# Mutations in a minibinder against a HicB family antitoxin

The target is a HicB family antitoxin from a Moraxella toxin-antitoxin system.

Target sequence: MGTVTLQVSNEKHERLNLIANERGLSVAHLIDETMSNMLAEYEARKRFENRAKQGDIKRAMELLDRAL

Starting minibinder sequence: GEPPEATPPELAALLRRLARWREALGYVVRAYEAGEPPPARDWDKADHAVELVEVQATADIRGRIPTLTPEQRRVVEGVDAWVEEVERR

Co-folded model of the target and the binder:
């Protein structure tokens, strides 16, 4: 379990509270969910890019074109 | 192991699946090339499809259907469901 500490302006904190309230979350849960989504997107993009660099996407498309 | 020989209706069904996979993969590739990355789910499902395309494309080896493990079958079914979602958008 890691801890991340942030200092934000009062205005930003107030805006985050409004968003969290609309979603029924605490600000902490809102930020955690947002970070989880960012991490998932980064990891998925990185994996796809690695396959592309290895030619896996191109080969898959070529195999599909040949089969069809 | 060598996949079993397909009947014509089985081969046609496999080829229809692959054609739908081809279109969905094309969507993801085009979004990536445009610099507008798709949602993580689309990347994840496209990755699964790429992983199993070679297994599914045994039609290139003269009309045979691959024998999938239970784990592979679940992945294929998940990709098929994702392709249906893409088609509905």
């Amino acid at each position: 379990m890691g801890t991340v500490t942030l200092q934000v302006s009062n205005e930003k904190h107030e805006r985050l509270n409004l968003i969290a309230n609309e979603r029924g979350l605490s600000v902490a849960h809102l930020i955690d969910e947002t970070m989880s989504n960012m991490l998932a997107e980064y990891e998925a993009r990185k994996r796809f890019e690695n396959r592309a660099k290895q030619g896996d996407i191109k080969r898959a498309m070529e195999l599909l074109d040949r089969a069809l | 192991g060598e996949p079993p020989e397909a009947t014509p209706p089985e081969l046609a069904a496999l080829l229809r699946r692959l054609a739908r996979w081809r279109e969905a993969l094309g969507y993801v590739v085009r979004a990536y090339e445009a610099g507008e990355p798709p949602p993580a789910r689309d990347w994840d499902k496209a990755d699964h499809a790429v992983e199993l395309v070679e297994v599914q494309a045994t039609a290139d080896i003269r009309g045979r259907i691959p024998t999938l493990t239970p784990e592979q079958r679940r992945v294929v079914e998940g990709v098929d469901a994702w392709v249906e979602e893409v088609e509905r958008r």

All structures and changes in binding described here are computational predictions, and none has been confirmed by measurement.

## Round 1: Asp47Leu

If Asp47Leu is engineered into the starting binder, the target is predicted to find it a tighter partner. Asp47, on the binder's second helix, forms salt bridges with target Arg47 and Arg51. Leucine gives up both but packs against these arginines and target Phe48, while binder Val50 loses contact with Arg51. Nonpolar packing on the ring and the arginine stems apparently outweighs the lost charge pairs. This variant becomes the parent sequence, the design on which further mutations are made.

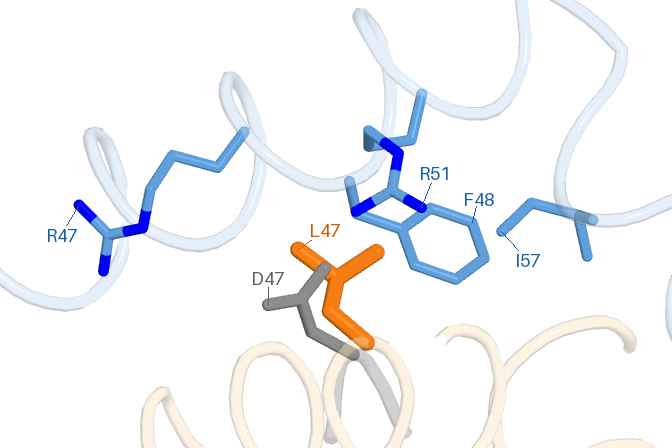
Asp47Leu, with the old side chain in gray, the new one in orange, and target Arg47, Phe48, Arg51 and Ile57 in blue. In every panel, a dashed line is a polar contact in that particular model; the text follows the consensus of the predictions, so the two can differ.

## Round 2: Arg22Trp

Upon the Arg22Trp mutation, the complex is expected to form far less readily. In the parent sequence, Arg22 on the first helix lies against target Met61, Leu64 and Leu68 and forms a salt bridge with Asp65. Tryptophan is bulky and cannot pair with that charge, a plausible cause, although the variant has no reliable bound model to inspect.

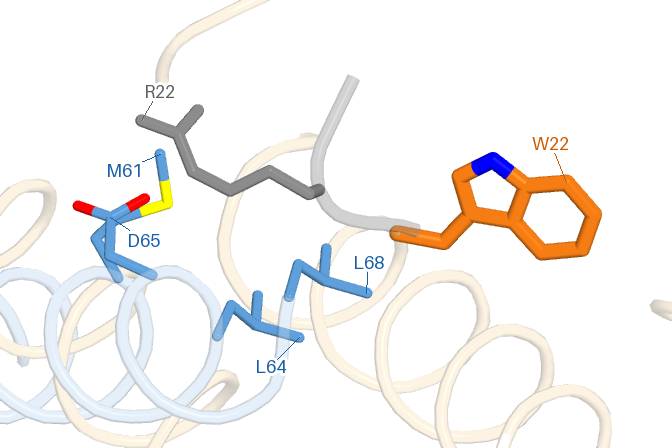
Arg22Trp superimposed on the parent's pose, with target Met61, Leu64, Asp65 and Leu68.

## Round 3: Arg22Ala

With Arg22Ala, the modelled association with the target deteriorates sharply, and no convincing bound arrangement emerges. Because alanine is small, excess bulk cannot explain both results at this position. The common factor is probably the loss of arginine's charge and long, flexible stem, so Arg22 stays.

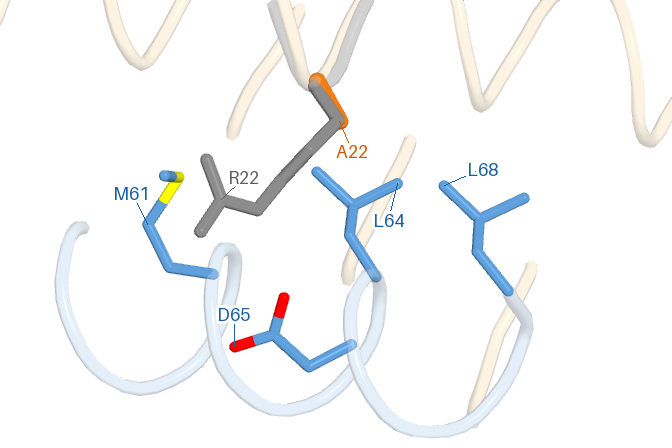
Arg22Ala laid onto the parent's pose, beside target Met61, Leu64, Asp65 and Leu68.

## Round 4: Asp44Glu

Swapped into the parent sequence, Asp44Glu severely impairs predicted binding. Asp44, on the second helix, forms a salt bridge with target Arg47. Glutamate keeps the charge and adds just one methylene group, yet the binder can no longer be placed with confidence. The pairing may depend on side-chain length, but the contacts do not explain so large an effect.

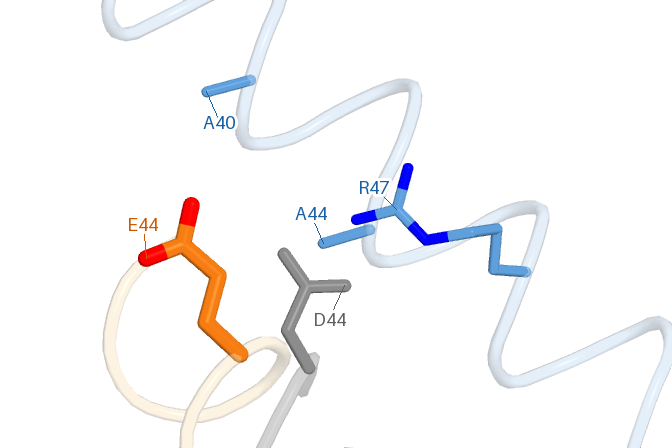
Asp44Glu with target Ala40, Ala44 and Arg47.

## Round 5: Leu47Pro

If Leu47Pro is introduced, the target is expected to find the binder a much looser partner. Leu47 rests against target Arg47, Phe48 and Arg51, whereas the variant has no dependable pose. Proline lacks a backbone amide hydrogen and probably distorts the second helix. The parent sequence is kept.

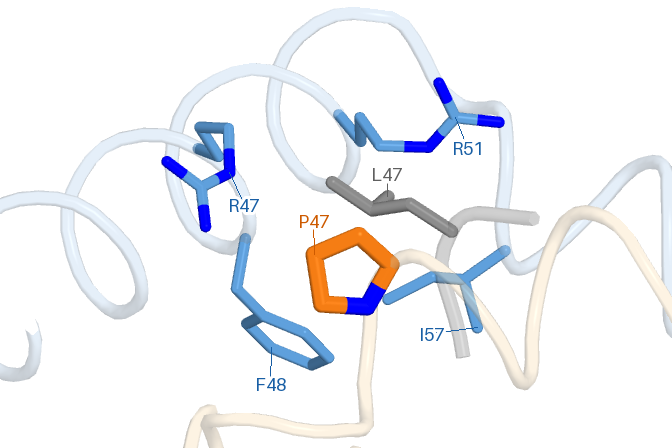
Leu47Pro facing target Arg47, Phe48, Arg51 and Ile57.

## Round 6: Glu54Met

Upon the Glu54Met mutation, the complex is predicted to form less readily. In the parent sequence, Glu54 on the second helix makes a salt bridge with target Arg59 and touches Leu63. Methionine makes no lasting contact, and binder Val50 and Val53 lose target Asp56 and Leu63, respectively. The glutamate may help hold this stretch against the target, and it is retained.

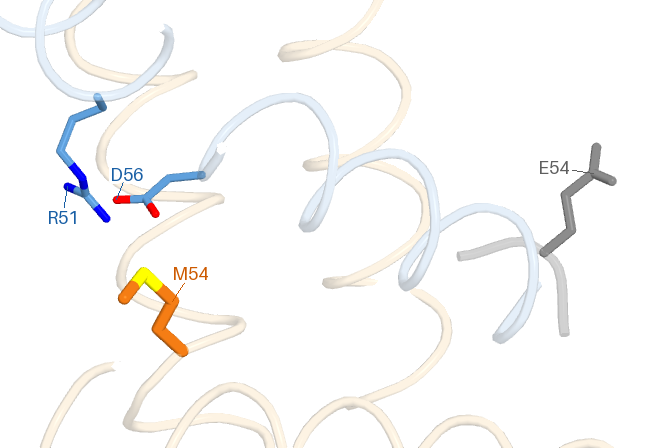
Glu54Met, with the parent binder laid onto the variant's pose, near target Arg51 and Asp56.

## Round 7: Val50Tyr

With Val50Tyr, the computed association worsens greatly. Val50, on the second helix, fits against target Asp56 and Ala60. A tyrosine ring is probably too large for that space, though the variant's placement is too uncertain to show a clash. Valine remains.

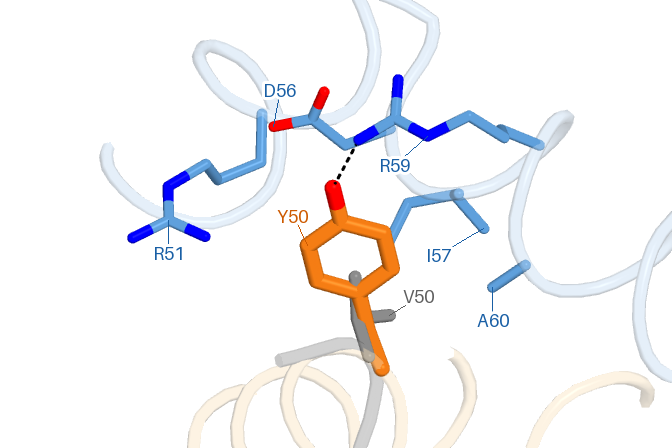
Val50Tyr among target Arg51, Asp56, Ile57, Arg59 and Ala60.

## Round 8: Gly26Ser

Placed in the parent sequence, Gly26Ser does not appreciably alter predicted binding. Either residue at this first-helix position only grazes target Met61. Elsewhere, binder Leu15 gains contact with target Leu68 while binder Ala40 loses target Ala40. A small side chain seems tolerated but brings no clear benefit, and the mutation is not carried forward.

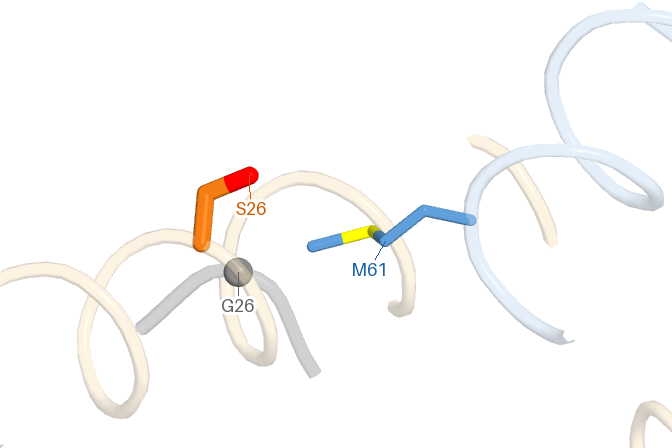
Gly26Ser beside target Met61.

## Round 9: Tyr32Ser

If Tyr32Ser is built into the binder, the target is predicted to find it a far looser partner. Tyr32, on the first helix, packs against target Phe48 and Glu49. Serine is presumably too short to replace that broad aromatic surface, and the variant yields no trustworthy complex. Tyrosine is kept.

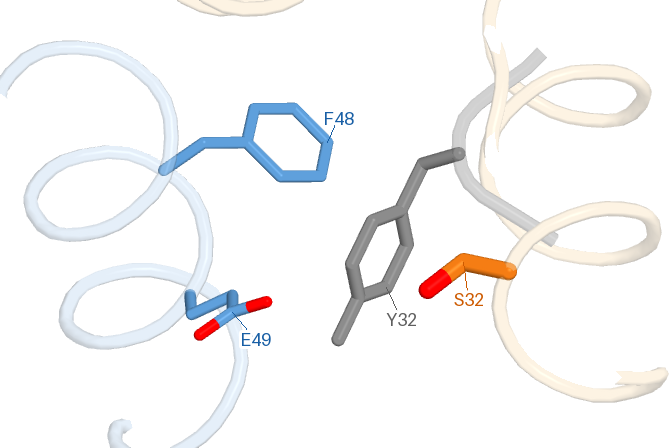
Tyr32Ser with target Phe48 and Glu49.

## Round 10: Arg22Tyr

Upon the Arg22Tyr mutation, the complex is expected to form much less readily, and its geometry is left unresolved. Tyrosine could in principle pack against target Met61, Leu64 and Leu68, but like tryptophan and alanine it cannot form a salt bridge with Asp65. Together, these results suggest that the site favors a positive charge on a long stem.

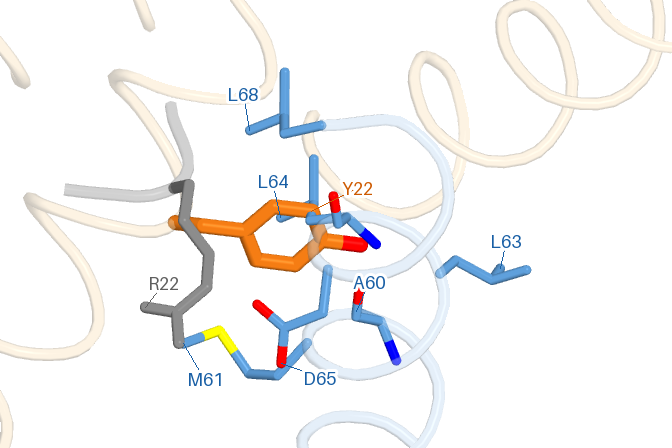
Arg22Tyr overlaid on the parent's pose, with target residues including Met61, Leu64, Asp65 and Leu68.

## Round 11: Leu47Gly

With Leu47Gly, the predicted association deteriorates steeply, leaving no well-defined binding mode. Glycine removes the side chain that meets target Arg47, Phe48 and Arg51, and it generally makes helices less stable. This parent sequence apparently cannot absorb those costs, so leucine stays.

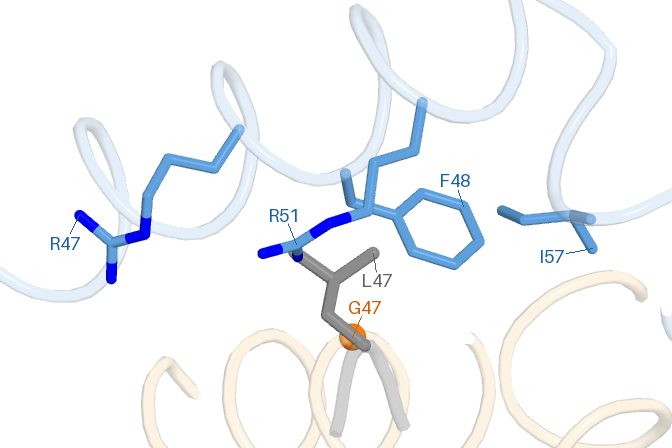
Leu47Gly opposite target Arg47, Phe48, Arg51 and Ile57.

## Round 12: Asp60Ile

Swapped into the parent sequence, Asp60Ile boosts predicted binding. Both residues at this second-helix position only brush target Ala67, but neighboring binder Ile61 now packs against it. Binder Ala40 and Val53 lose their contacts with target Ala40 and Leu63, respectively. Removing a charge beside a nonpolar patch may help, although the contacts alone do not account for the gain. Ile60 joins Leu47 in the parent sequence.

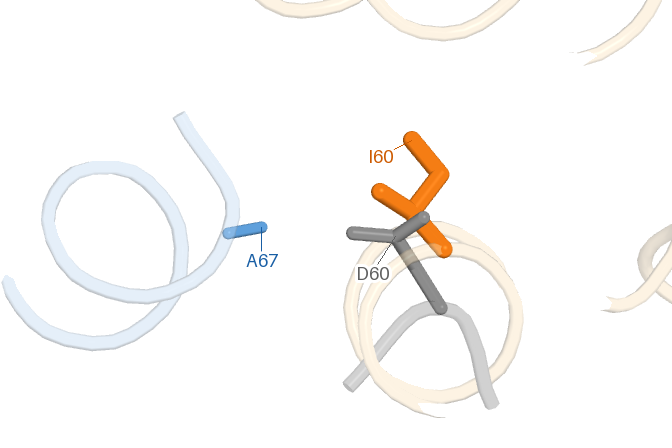
Asp60Ile next to target Ala67.

## Round 13: Ile60Val

If Ile60Val is engineered into the binder, the target is expected to find it an essentially unchanged partner. Valine, like isoleucine, makes only glancing contact with target Ala67. Both are branched and nonpolar, and isoleucine's extra carbon seems to matter little. The parent sequence keeps Ile60.

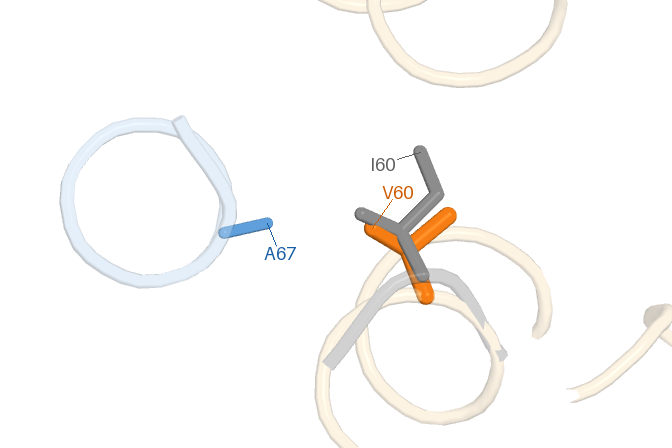
Ile60Val next to target Ala67.

## Round 14: Leu47Trp

Upon the Leu47Trp mutation, the complex is predicted to form far less readily. Leucine fits among target Arg47, Phe48 and Arg51, while the tryptophan variant finds no credible docking position. The rigid indole is probably too big, which suggests that nonpolar character alone is not enough here. The mutation is set aside.

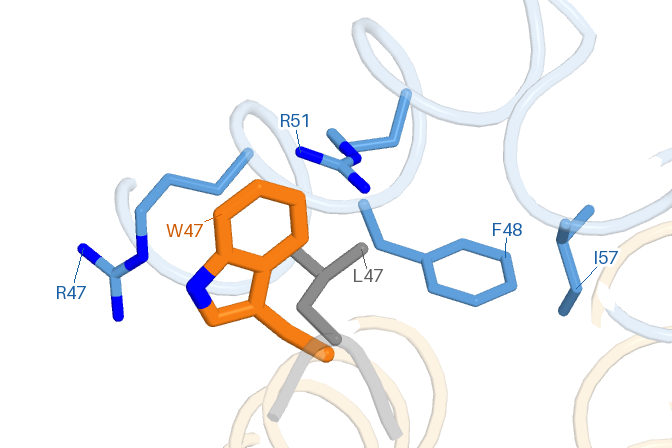
Leu47Trp with target Arg47, Phe48, Arg51 and Ile57.

## Round 15: Pro38Leu

With Pro38Leu, the modelled association improves. Pro38, in the loop between the first two helices, has no persistent contact with the target. Leucine lightly touches target Glu41, and binder Ala40 regains its packing on target Ala40. Since the direct contact is marginal, the benefit may come from a more flexible loop that lets the second helix settle. Leu38 enters the parent sequence.

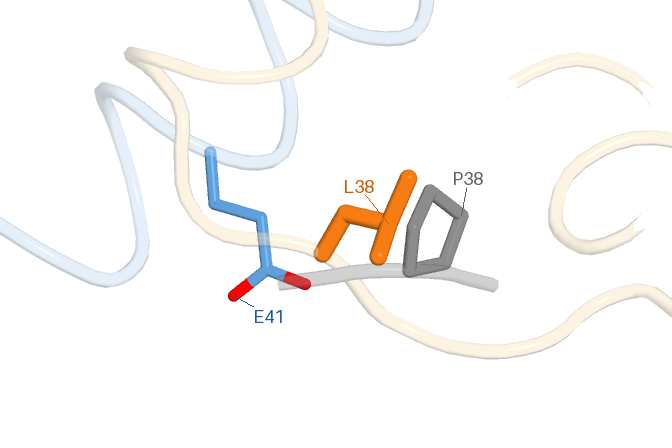
Pro38Leu near target Glu41.

## Round 16: Leu47Gly

Introduced into a parent sequence that now carries Leu38 and Ile60, Leu47Gly leaves predicted binding about the same. Leucine's packing on target Arg47, Phe48 and Arg51 gives way to faint contact with the last two, while binder Glu51 gains contact with target Arg51.

The same mutation is very costly in round 11. The intervening mutations may support the complex well enough to make leucine dispensable, perhaps helped by Glu51. Glycine offers no clear advantage, however, and is not adopted.

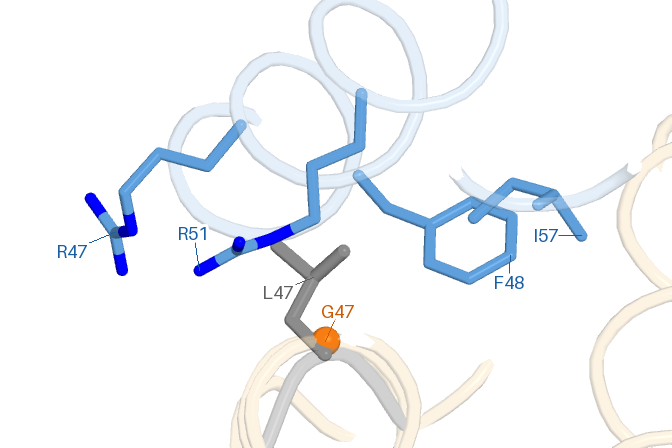
Leu47Gly shown with target Arg47, Phe48, Arg51 and Ile57.

## Pro38Leu/Asp47Leu/Asp60Ile

The best design in the series is the round 15 variant, Pro38Leu/Asp47Leu/Asp60Ile. It is predicted to bind far better than the starting sequence, and its interface is modelled with confidence.

Final sequence: GEPPEATPPELAALLRRLARWREALGYVVRAYEAGEPLPARDWDKALHAVELVEVQATAIIRGRIPTLTPEQRRVVEGVDAWVEEVERR

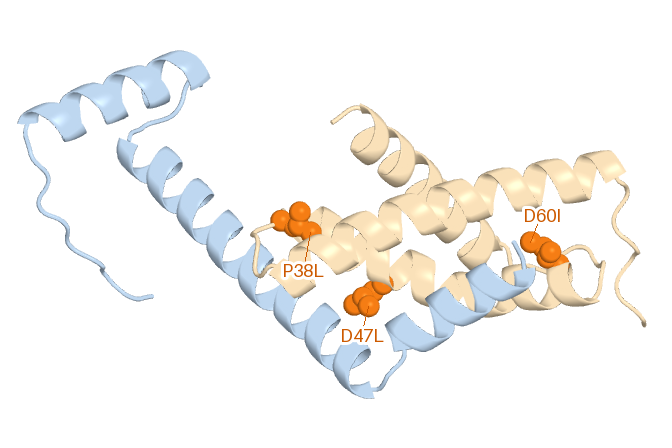
The whole final complex, with the target in pale blue, the binder in pale orange and the side chains that differ from the start as orange spheres.

## What this target wants from a binder

The predictions favor a largely nonpolar face across two helices, supported by specific charges. Binder Val28, Tyr32, Trp43, Ala46 and Leu47 surround target Phe48. Binder Leu15, Leu18, Ala19, Leu25, Val50, Val53, Ala57, Ile60 and Ile61 cover the target's nonpolar side chains from Ile57 to Leu68. Many of these binder positions are untested, so their roles rest on the modelled structure alone.

Among the tested positions, the predictions favor arginine at 22 opposite target Asp65, aspartate at 44 opposite target Arg47, and glutamate at 54. They also prefer tyrosine at 32, compact valine at 50, leucine over proline at 38, and isoleucine or valine over aspartate at 60. Leucine is the most dependable choice at 47, where tolerance of glycine depends on the rest of the sequence.

They disfavor neutral replacements at binder positions 22 and 54, a small residue at 32, a longer acid at 44, large rings at 47 and 50, and proline within the helix at 47.